Editing a nanobody against a small bacterial zinc finger protein

The target was a small CPxCG-related zinc finger protein from bacteria. Its site combined a helical face, carrying both greasy and charged side chains, with an exposed strand edge and the loop beyond it.

Target sequence: MNGRELGGHVELLRLESRGVLDDLPCPACGADTVQVRYTNPFEGEYRVWFLCSRCDFRTRAQASGKPPHYTPERVDEELQEQDRR

Starting nanobody: QVQLQESGGGLVQAGGSLRLSCAASGTTSGIRLDGWYRQAPGKEREFVATITSGGIIDYADSVKGRFTISRDNAKNTVYLQMNSLKPEDTAVYYCAVTLIGDTAYRYWGQGTQVTVSS

Predicted complex (target, then binder):
């Protein structure tokens, strides 16, 4: 991952940490179209997903504990099923 | 794996100060987003402060001007200096370290209790 890609990932995680979960800047296409979704594939294992609605950009972060802004309404059931493999 | 050890919590009177520490051990090289969160009884966990490897710092509005986040890279330790403490700052404080590379991993500490008496 080059420095520009790392910078984009850092910015998304910084914003998610503050509770900004919609309209995040997409590092691939530049539009403010990224939203946060969650998965909890195994007990004690959480993932934070950043998904662009304009292009096919997606990335994720893994966590050993519940994300601070986790809600059941933001769980993505399709990603949850994929994560369980 | 990363292990986080929080310390520095305790009981303090309103107007007092505490300094929280979060020592990280294990494989921690690379780009990081380090932070502090807190959870009061019966409330959701809330953001307090974060600091990136590049030095970008964010604070919750409720703590700006009173709390200072910093990092000592040589000791691999993140600090939260809390001044002018109020009873509403009473909570369990958690540190989190996120390592950012090909994938990102967020690690949580066990929490340290801060109690501010009026």
């Amino acid at each position: 991952m080059n420095g520009r890609e790392l910078g984009g990932h850092v910015e998304l995680l910084r914003l998610e940490s503050r509770g900004v979960l919609d309209d995040l800047p997409c590092p691939a296409c530049g539009a403010d179209t990224v939203q946060v979704r969650y998965t909890n594939p195994f007990e004690g294992e959480y993932r934070v997903w950043f998904l662009c609605s304009r292009c096919d950009f997606r990335t994720r972060a893994q966590a050993s504990g519940k994300p601070p802004h986790y809600t059941p309404e933001r769980v993505d059931e399709e990603l949850q099923e994929q994560d369980r493999r | 794996q990363v292990q986080l050890q929080e310390s520095g919590g305790g009981l303090v009177q309103a107007g007092g100060s505490l300094r929280l520490s979060c020592a990280a051990s294990g494989t921690t090289s690379g780009i990081r987003l380090d932070g502090w969160y807190r959870q009061a009884p019966g409330k959701e966990r809330e953001f307090v402060a974060t600091i990136t490897s590049g030095g970008i710092i964010d604070y919750a509005d409720s703590v700006k001007g009173r709390f200072t986040i910093s990092r000592d890279n040589a000791k691999n330790t993140v600090y939260l200096q809390m001044n002018s403490l109020k009873p509403e700052d009473t909570a369990v404080y958690y540190c989190a370290v996120t390592l950012i590379g090909d994938t990102a991993y967020r690690y949580w500490g066990q929490g340290t209790q801060v109690t501010v008496s009026s």

Numbering runs sequentially along each chain rather than following an antibody scheme. All structures and binding outcomes here were computational predictions, and none was measured.

The binder began with CDR1 and CDR2 against the target helix, CDR3 reaching both helix and strand, and framework residues alongside. Each step edited the incumbent, the best binder so far, and was compared with it.

The first step was Ile31→Val + Arg32→Gln in CDR1. Ile31 had rested on target Leu6, while Arg32 had no stable partner. The pair was predicted to bind better and became the incumbent. Val31 kept Leu6 and Gln32 made no lasting contact, so the contacts did not explain the gain.

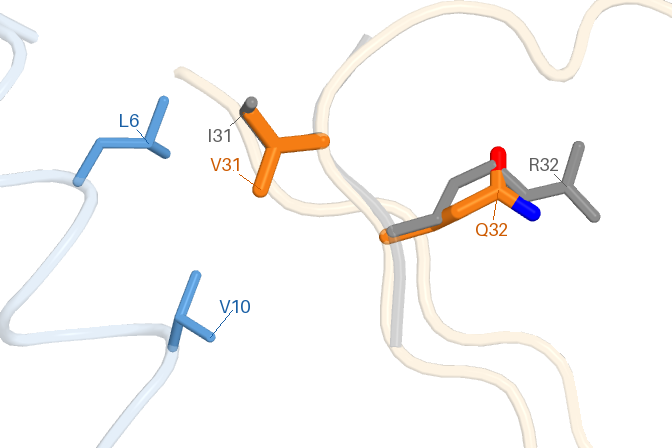
Ile31→Val + Arg32→Gln near target Leu6 and Val10, with old side chains gray, new ones orange and target residues blue. The close-ups each come from a single predicted structure, whose polar contacts are dashed; the text follows the consensus of the predictions, so the two can differ.

Ile100→Leu altered a CDR3 residue lying against target Leu6, His9, Val10 and Leu13. It ranked worse and was dropped. Leucine reached the same residues, but binder Arg106 lost its hydrogen bond to target Ser17. Branching farther from the backbone may have shifted the loop's fit.

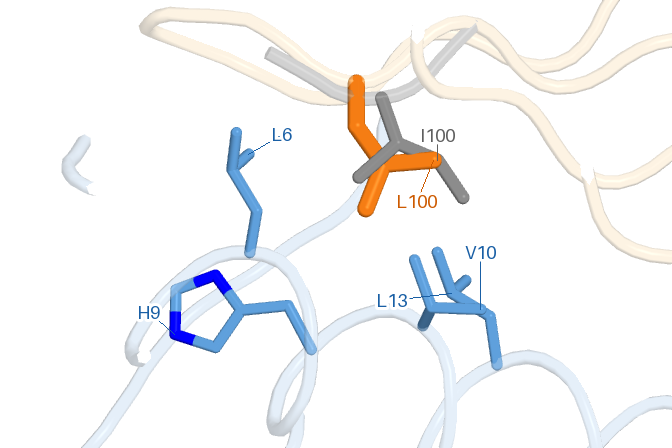
Ile100→Leu beside target Leu6, His9, Val10 and Leu13.

Next came Leu33→Pro + Tyr105→His. Leu33 in CDR1 had touched target Leu13 and Arg14, and Tyr105 in CDR3 had touched target Gln62 and Ala63. The variant was predicted to bind far worse and was discarded. No reliable complex emerged. Proline restricts the backbone and lacks an amide hydrogen, though either edit could have been responsible.

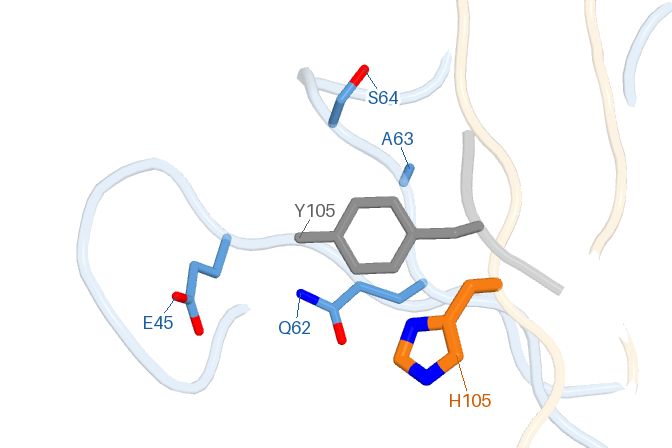
Tyr105→His near target Glu45, Gln62, Ala63 and Ser64.

Leu33→Asp + Tyr105→Gln replaced the same two residues, which spanned the target's helix and strand. This ranked far worse, with no dependable docking, and was not kept. Burying a carboxylate against target Leu13 would plausibly be costly, but the glutamine's share was unknown.

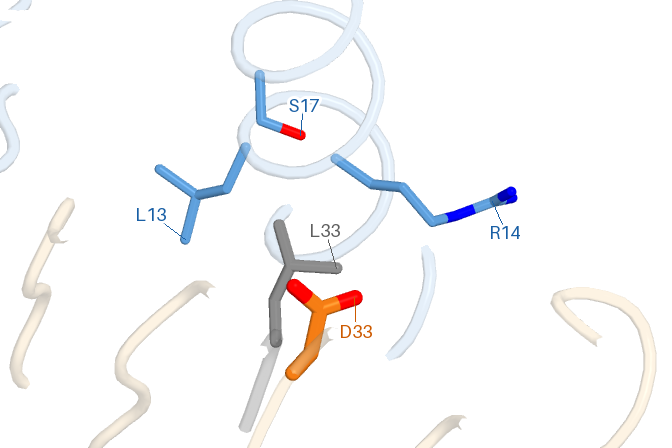
Leu33→Asp beside target Leu13, Arg14 and Ser17.

Tyr105→Leu + Arg106→Tyr changed Tyr105, against target Gln62 and Ala63, together with its neighbor. Arg106 had formed a salt bridge with target Glu16, hydrogen-bonded to Ser17, touched Ala63 and paired its backbone with Gln62 and Ser64. The edits were computed to be highly unfavorable and were rejected. The binding mode became uncertain, perhaps because a rigid ring could not fit where flexible arginine had.

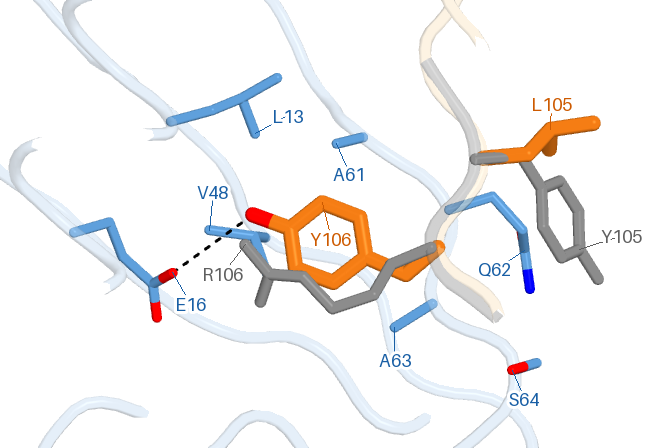
Tyr105→Leu + Arg106→Tyr among target Leu13, Glu16, Val48 and Ala61 through Ser64.

Ala104→Gly removed a CDR3 methyl group that touched target Ala61, at a residue whose backbone hydrogen-bonded to target Gln62. This alone was predicted to impair binding severely, and alanine stayed. The model found no convincing placement. Glycine probably both sacrificed packing and loosened a backbone that needed to lie along the strand.

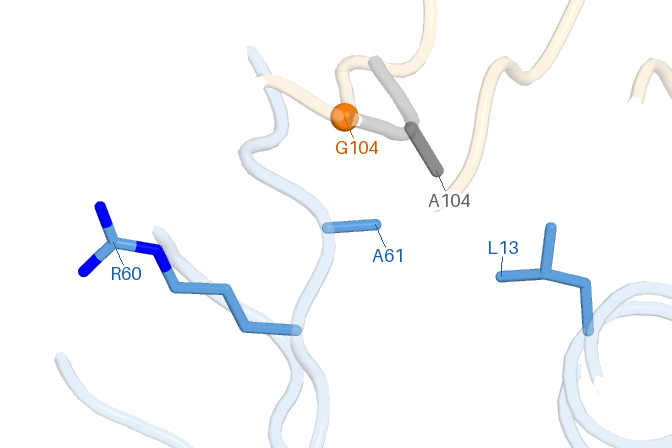
Ala104→Gly near target Leu13, Arg60 and Ala61.

In Leu33→Ile + Tyr107→Phe, the leucine had covered target Leu13 and Arg14, while the CDR3 tyrosine only grazed target Ser64. Predicted binding was essentially unchanged, so the incumbent stood. Ile33 kept both contacts and added target Val10, Phe107 remained peripheral, and nearby contacts reshuffled. A similarly sized aliphatic residue apparently served equally well at 33.

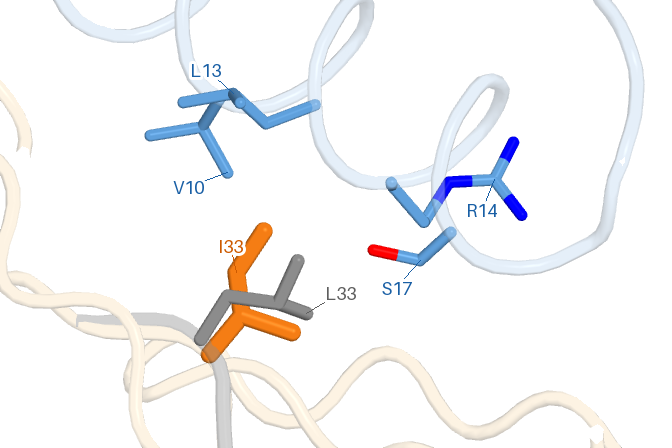
Leu33→Ile beside target Val10, Leu13, Arg14 and Ser17.

Val31→Glu put a charge where valine had leaned on target Leu6. It ranked about the same and was not adopted. Glu31 touched target Leu6 and Val10, suggesting a rim position where the carbon chain could pack while the charge stayed in water.

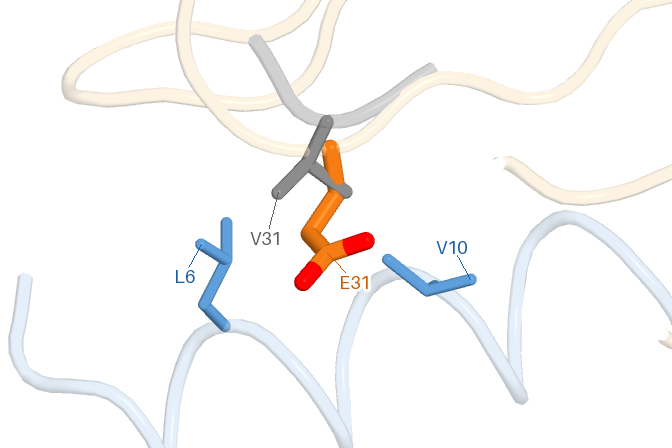
Val31→Glu beside target Leu6 and Val10.

Ala104→Ile enlarged the residue that met target Ala61 and bonded to the Gln62 backbone. The edit was predicted to improve binding and was carried forward. Isoleucine preserved both interactions and also reached target Leu13, although binder Arg106 lost its bond to target Ser17. It likely filled a hydrophobic gap between helix and strand, and its β-branching suits an extended backbone.

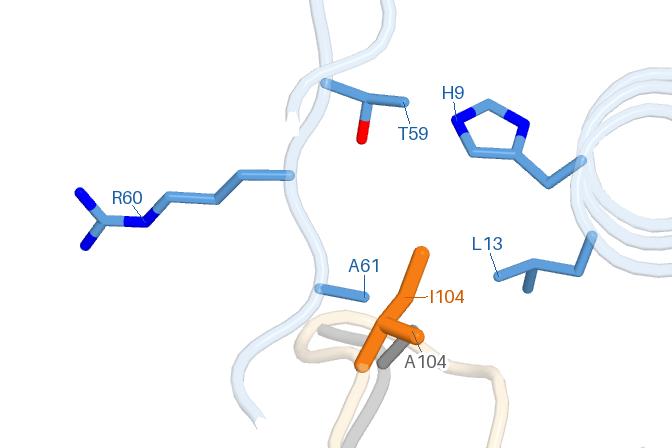
Ala104→Ile among target His9, Leu13, Thr59, Arg60 and Ala61.

Thr52→Ile changed a CDR2 residue contacting target Val10 and Arg14. The ranking hardly moved, and threonine was retained. Ile52 had the same partners. Binder Val31 gained target Val10 while binder Ile56 lost target Arg14, which may have been an even trade.

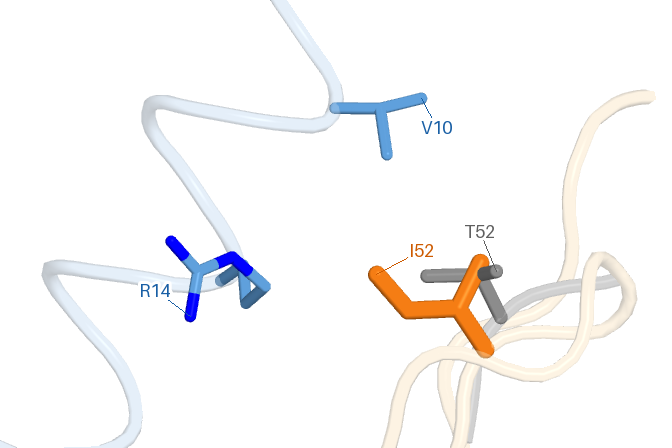
Thr52→Ile beside target Val10 and Arg14.

Asp58→Glu + Ile104→Thr acted at two separate spots. Asp58 in CDR2 had made salt bridges with target Arg14 and Arg18, and Ile104 had engaged target Leu13, Ala61 and Gln62. The combination ranked far worse and was abandoned. No trustworthy arrangement was found. A longer acid could have misaligned the salt bridges, or a hydroxyl could have been unwelcome in the greasy gap.

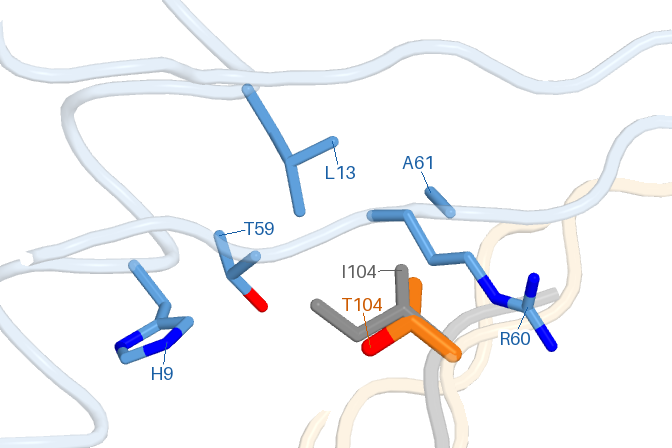
Ile104→Thr among target His9, Leu13, Thr59, Arg60 and Ala61.

Tyr59→Phe + Arg106→Ser replaced a CDR2 tyrosine that just brushed target Arg18, and the arginine that engaged target Glu16 and the Gln62–Ser64 stretch. The pair was predicted to bind worse and was set aside. Phe59 had no persistent contact. Ser106 kept the backbone bonds and Ala63 contact but lost the salt bridge, and binder Tyr37 lost its bond to target Ser17. Serine probably offered too little in return, though the edits were not separated.

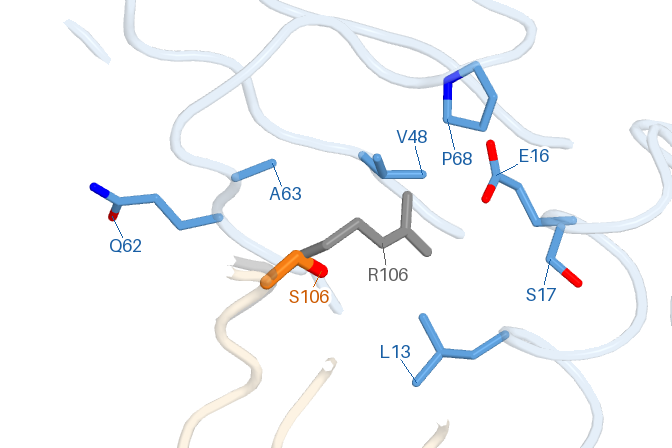
Arg106→Ser near target Leu13, Glu16, Ser17, Val48, Gln62, Ala63 and Pro68.

Arg106→Met changed that same partner of target Glu16 on its own. It was computed to be favorable and gave a new incumbent. Methionine gave up the salt bridge but held the backbone bonds and nestled against target Val48, Ala61 and Ala63. In the binder framework, Tyr37 switched its hydrogen bond to the backbone of target Ser17, and Arg45 bonded to that of target Lys66. Flexible hydrophobic filling seemed worth more here than a charge pair.

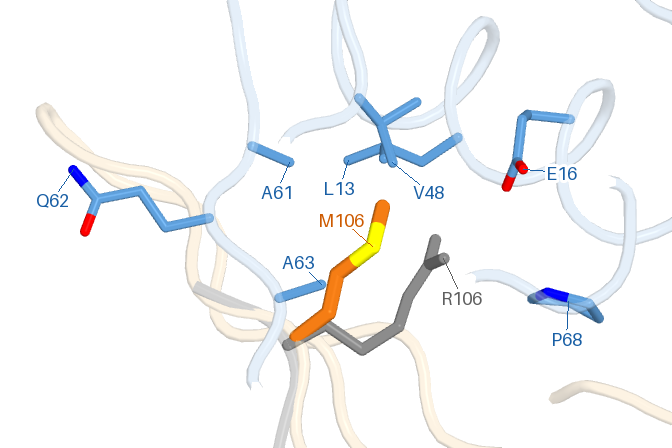
Arg106→Met among target Leu13, Glu16, Val48, Ala61, Gln62, Ala63 and Pro68.

Asp58→Gln + Tyr107→Leu neutralized the acid paired with target Arg14 and Arg18 and replaced the ring skimming target Ser64. This ranked worse and went no further. Gln58 touched both arginines and hydrogen-bonded to Arg14, but the salt bridges were gone, as was a bond from binder Asp102 to target Met1. With Leu107 still marginal, the missing charge was the likelier cause.

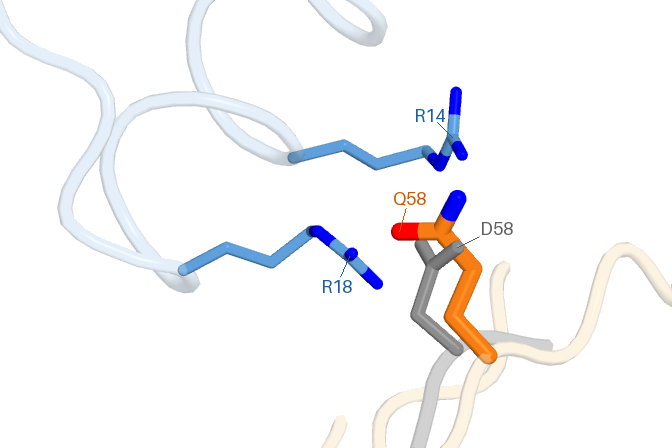
Asp58→Gln beside target Arg14 and Arg18.

Val31→Ile + Tyr105→Leu altered residues resting on target Leu6 and Gln62, respectively. The variant was predicted to bind better and took over as incumbent. Leu105 kept Gln62. Ile31 made no consistent contact, but binder Gln32 now lay on target Leu6 and Val10, amid other small gains and losses. CDR1 may have settled better on the helix, though neither edit could be credited alone. Leucine's acceptability here also pointed to Tyr106 as the earlier problem.

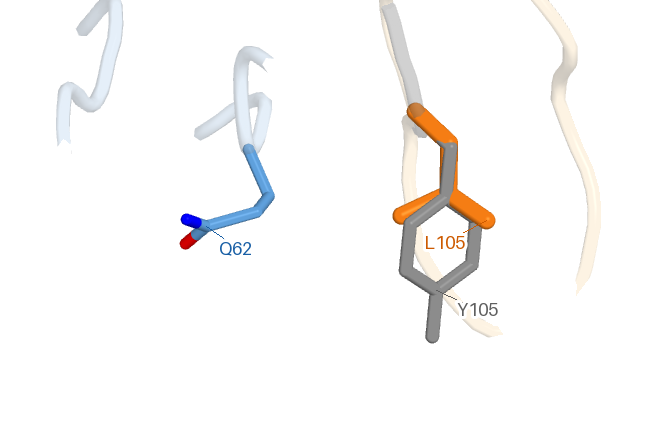
Tyr105→Leu beside target Gln62.

Asp58→Arg reversed the charge that had paired with target Arg14 and Arg18. It was predicted to impair binding greatly, and aspartate remained. No credible complex formed in the model, consistent with repulsion among the clustered arginines.

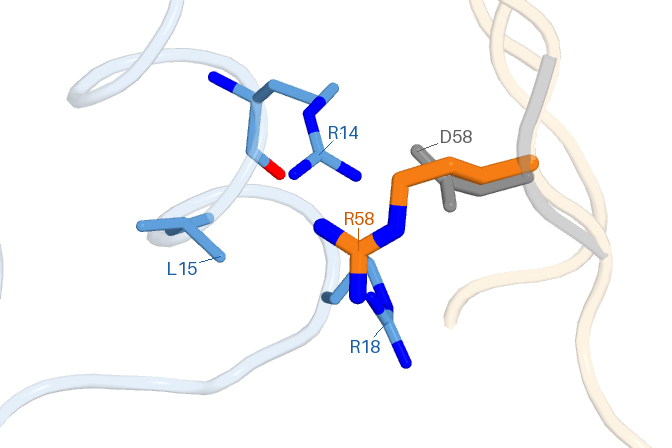
Asp58→Arg, laid onto the earlier design's pose, near target Arg14, Leu15 and Arg18.

Gln32→Arg + Leu33→Phe changed the CDR1 residues covering target Leu6 and Val10, and target Leu13 and Arg14. The result ranked far worse and was not retained. Arg32 had no stable partner. Phe33 kept leucine's contacts and added target Ser17, but binder Tyr37, Thr52 and Asp58 each lost a contact with the helix. The ring may have wedged the surfaces apart, and the loss of glutamine's packing may have contributed.

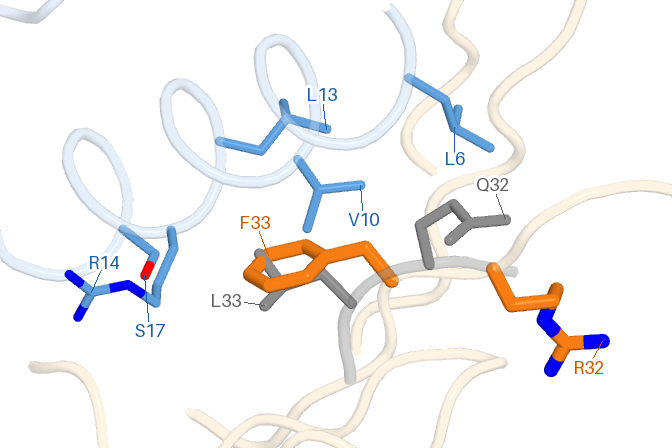
Gln32→Arg + Leu33→Phe near target Leu6, Val10, Leu13, Arg14 and Ser17.

Ile100→Val + Leu105→Tyr shortened the residue touching target Met1, Leu6 and Leu13 and restored a ring against target Gln62. Predicted binding stayed about level, leaving the incumbent in place. Val100 no longer reached Leu13, and Tyr105 still met Gln62. Both substitutions seemed tolerated, unless their effects cancelled.

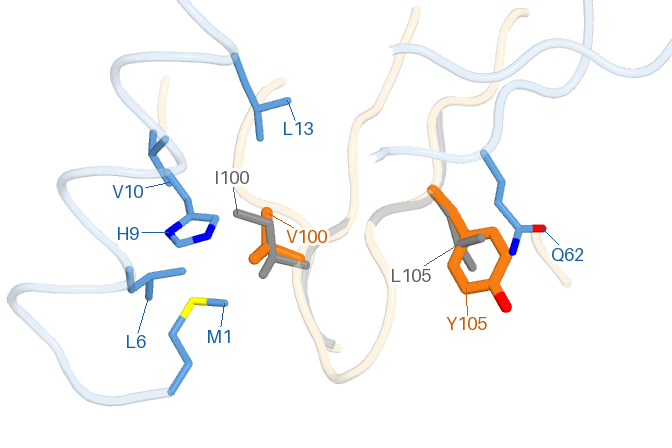
Ile100→Val + Leu105→Tyr near target Met1, Leu6, His9, Val10, Leu13 and Gln62.

The best design overall differed from the start by Arg32→Gln + Ala104→Ile + Tyr105→Leu + Arg106→Met, position 31 having returned to isoleucine. It was predicted to bind far better than the starting nanobody, with a confidently modelled interface.

Final sequence: QVQLQESGGGLVQAGGSLRLSCAASGTTSGIQLDGWYRQAPGKEREFVATITSGGIIDYADSVKGRFTISRDNAKNTVYLQMNSLKPEDTAVYYCAVTLIGDTILMYWGQGTQVTVSS

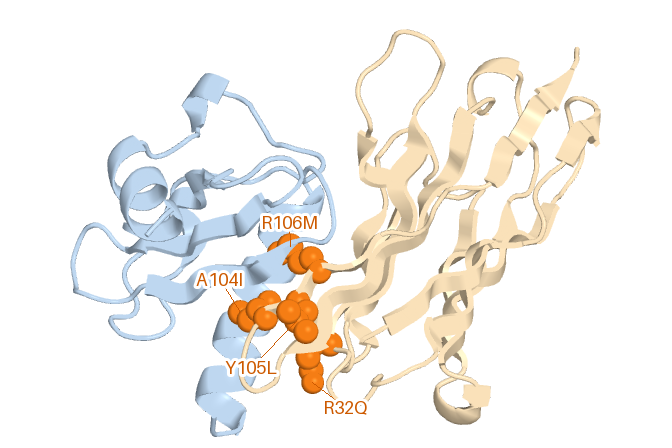
The whole final complex, with the target pale blue, the binder pale orange and side chains differing from the start as orange spheres.

For this target, the predictions favored a CDR3 backbone paired with target Gln62 and Ser64, with hydrophobic side chains filling the space beside that strand. Binder Ile104 spanned target Leu13 and Ala61, while Met106 covered target Val48, Ala61 and Ala63. Along the helix, they favored leucine or isoleucine at binder position 33, a β-branched aliphatic residue at 100, and aspartate at 58 facing target Arg14 and Arg18. Glutamine at 32 accompanied the better designs, and positions 31, 52 and 105 allowed some variety.

The clearest things to avoid in the binder were glycine at 104 and a positive charge at 58, with leucine at 100 a lesser liability. Proline, aspartate or phenylalanine at 33, glutamate or glutamine at 58, threonine at 104, and serine or tyrosine at 106 were also predicted to be risky, although each was seen only alongside another edit.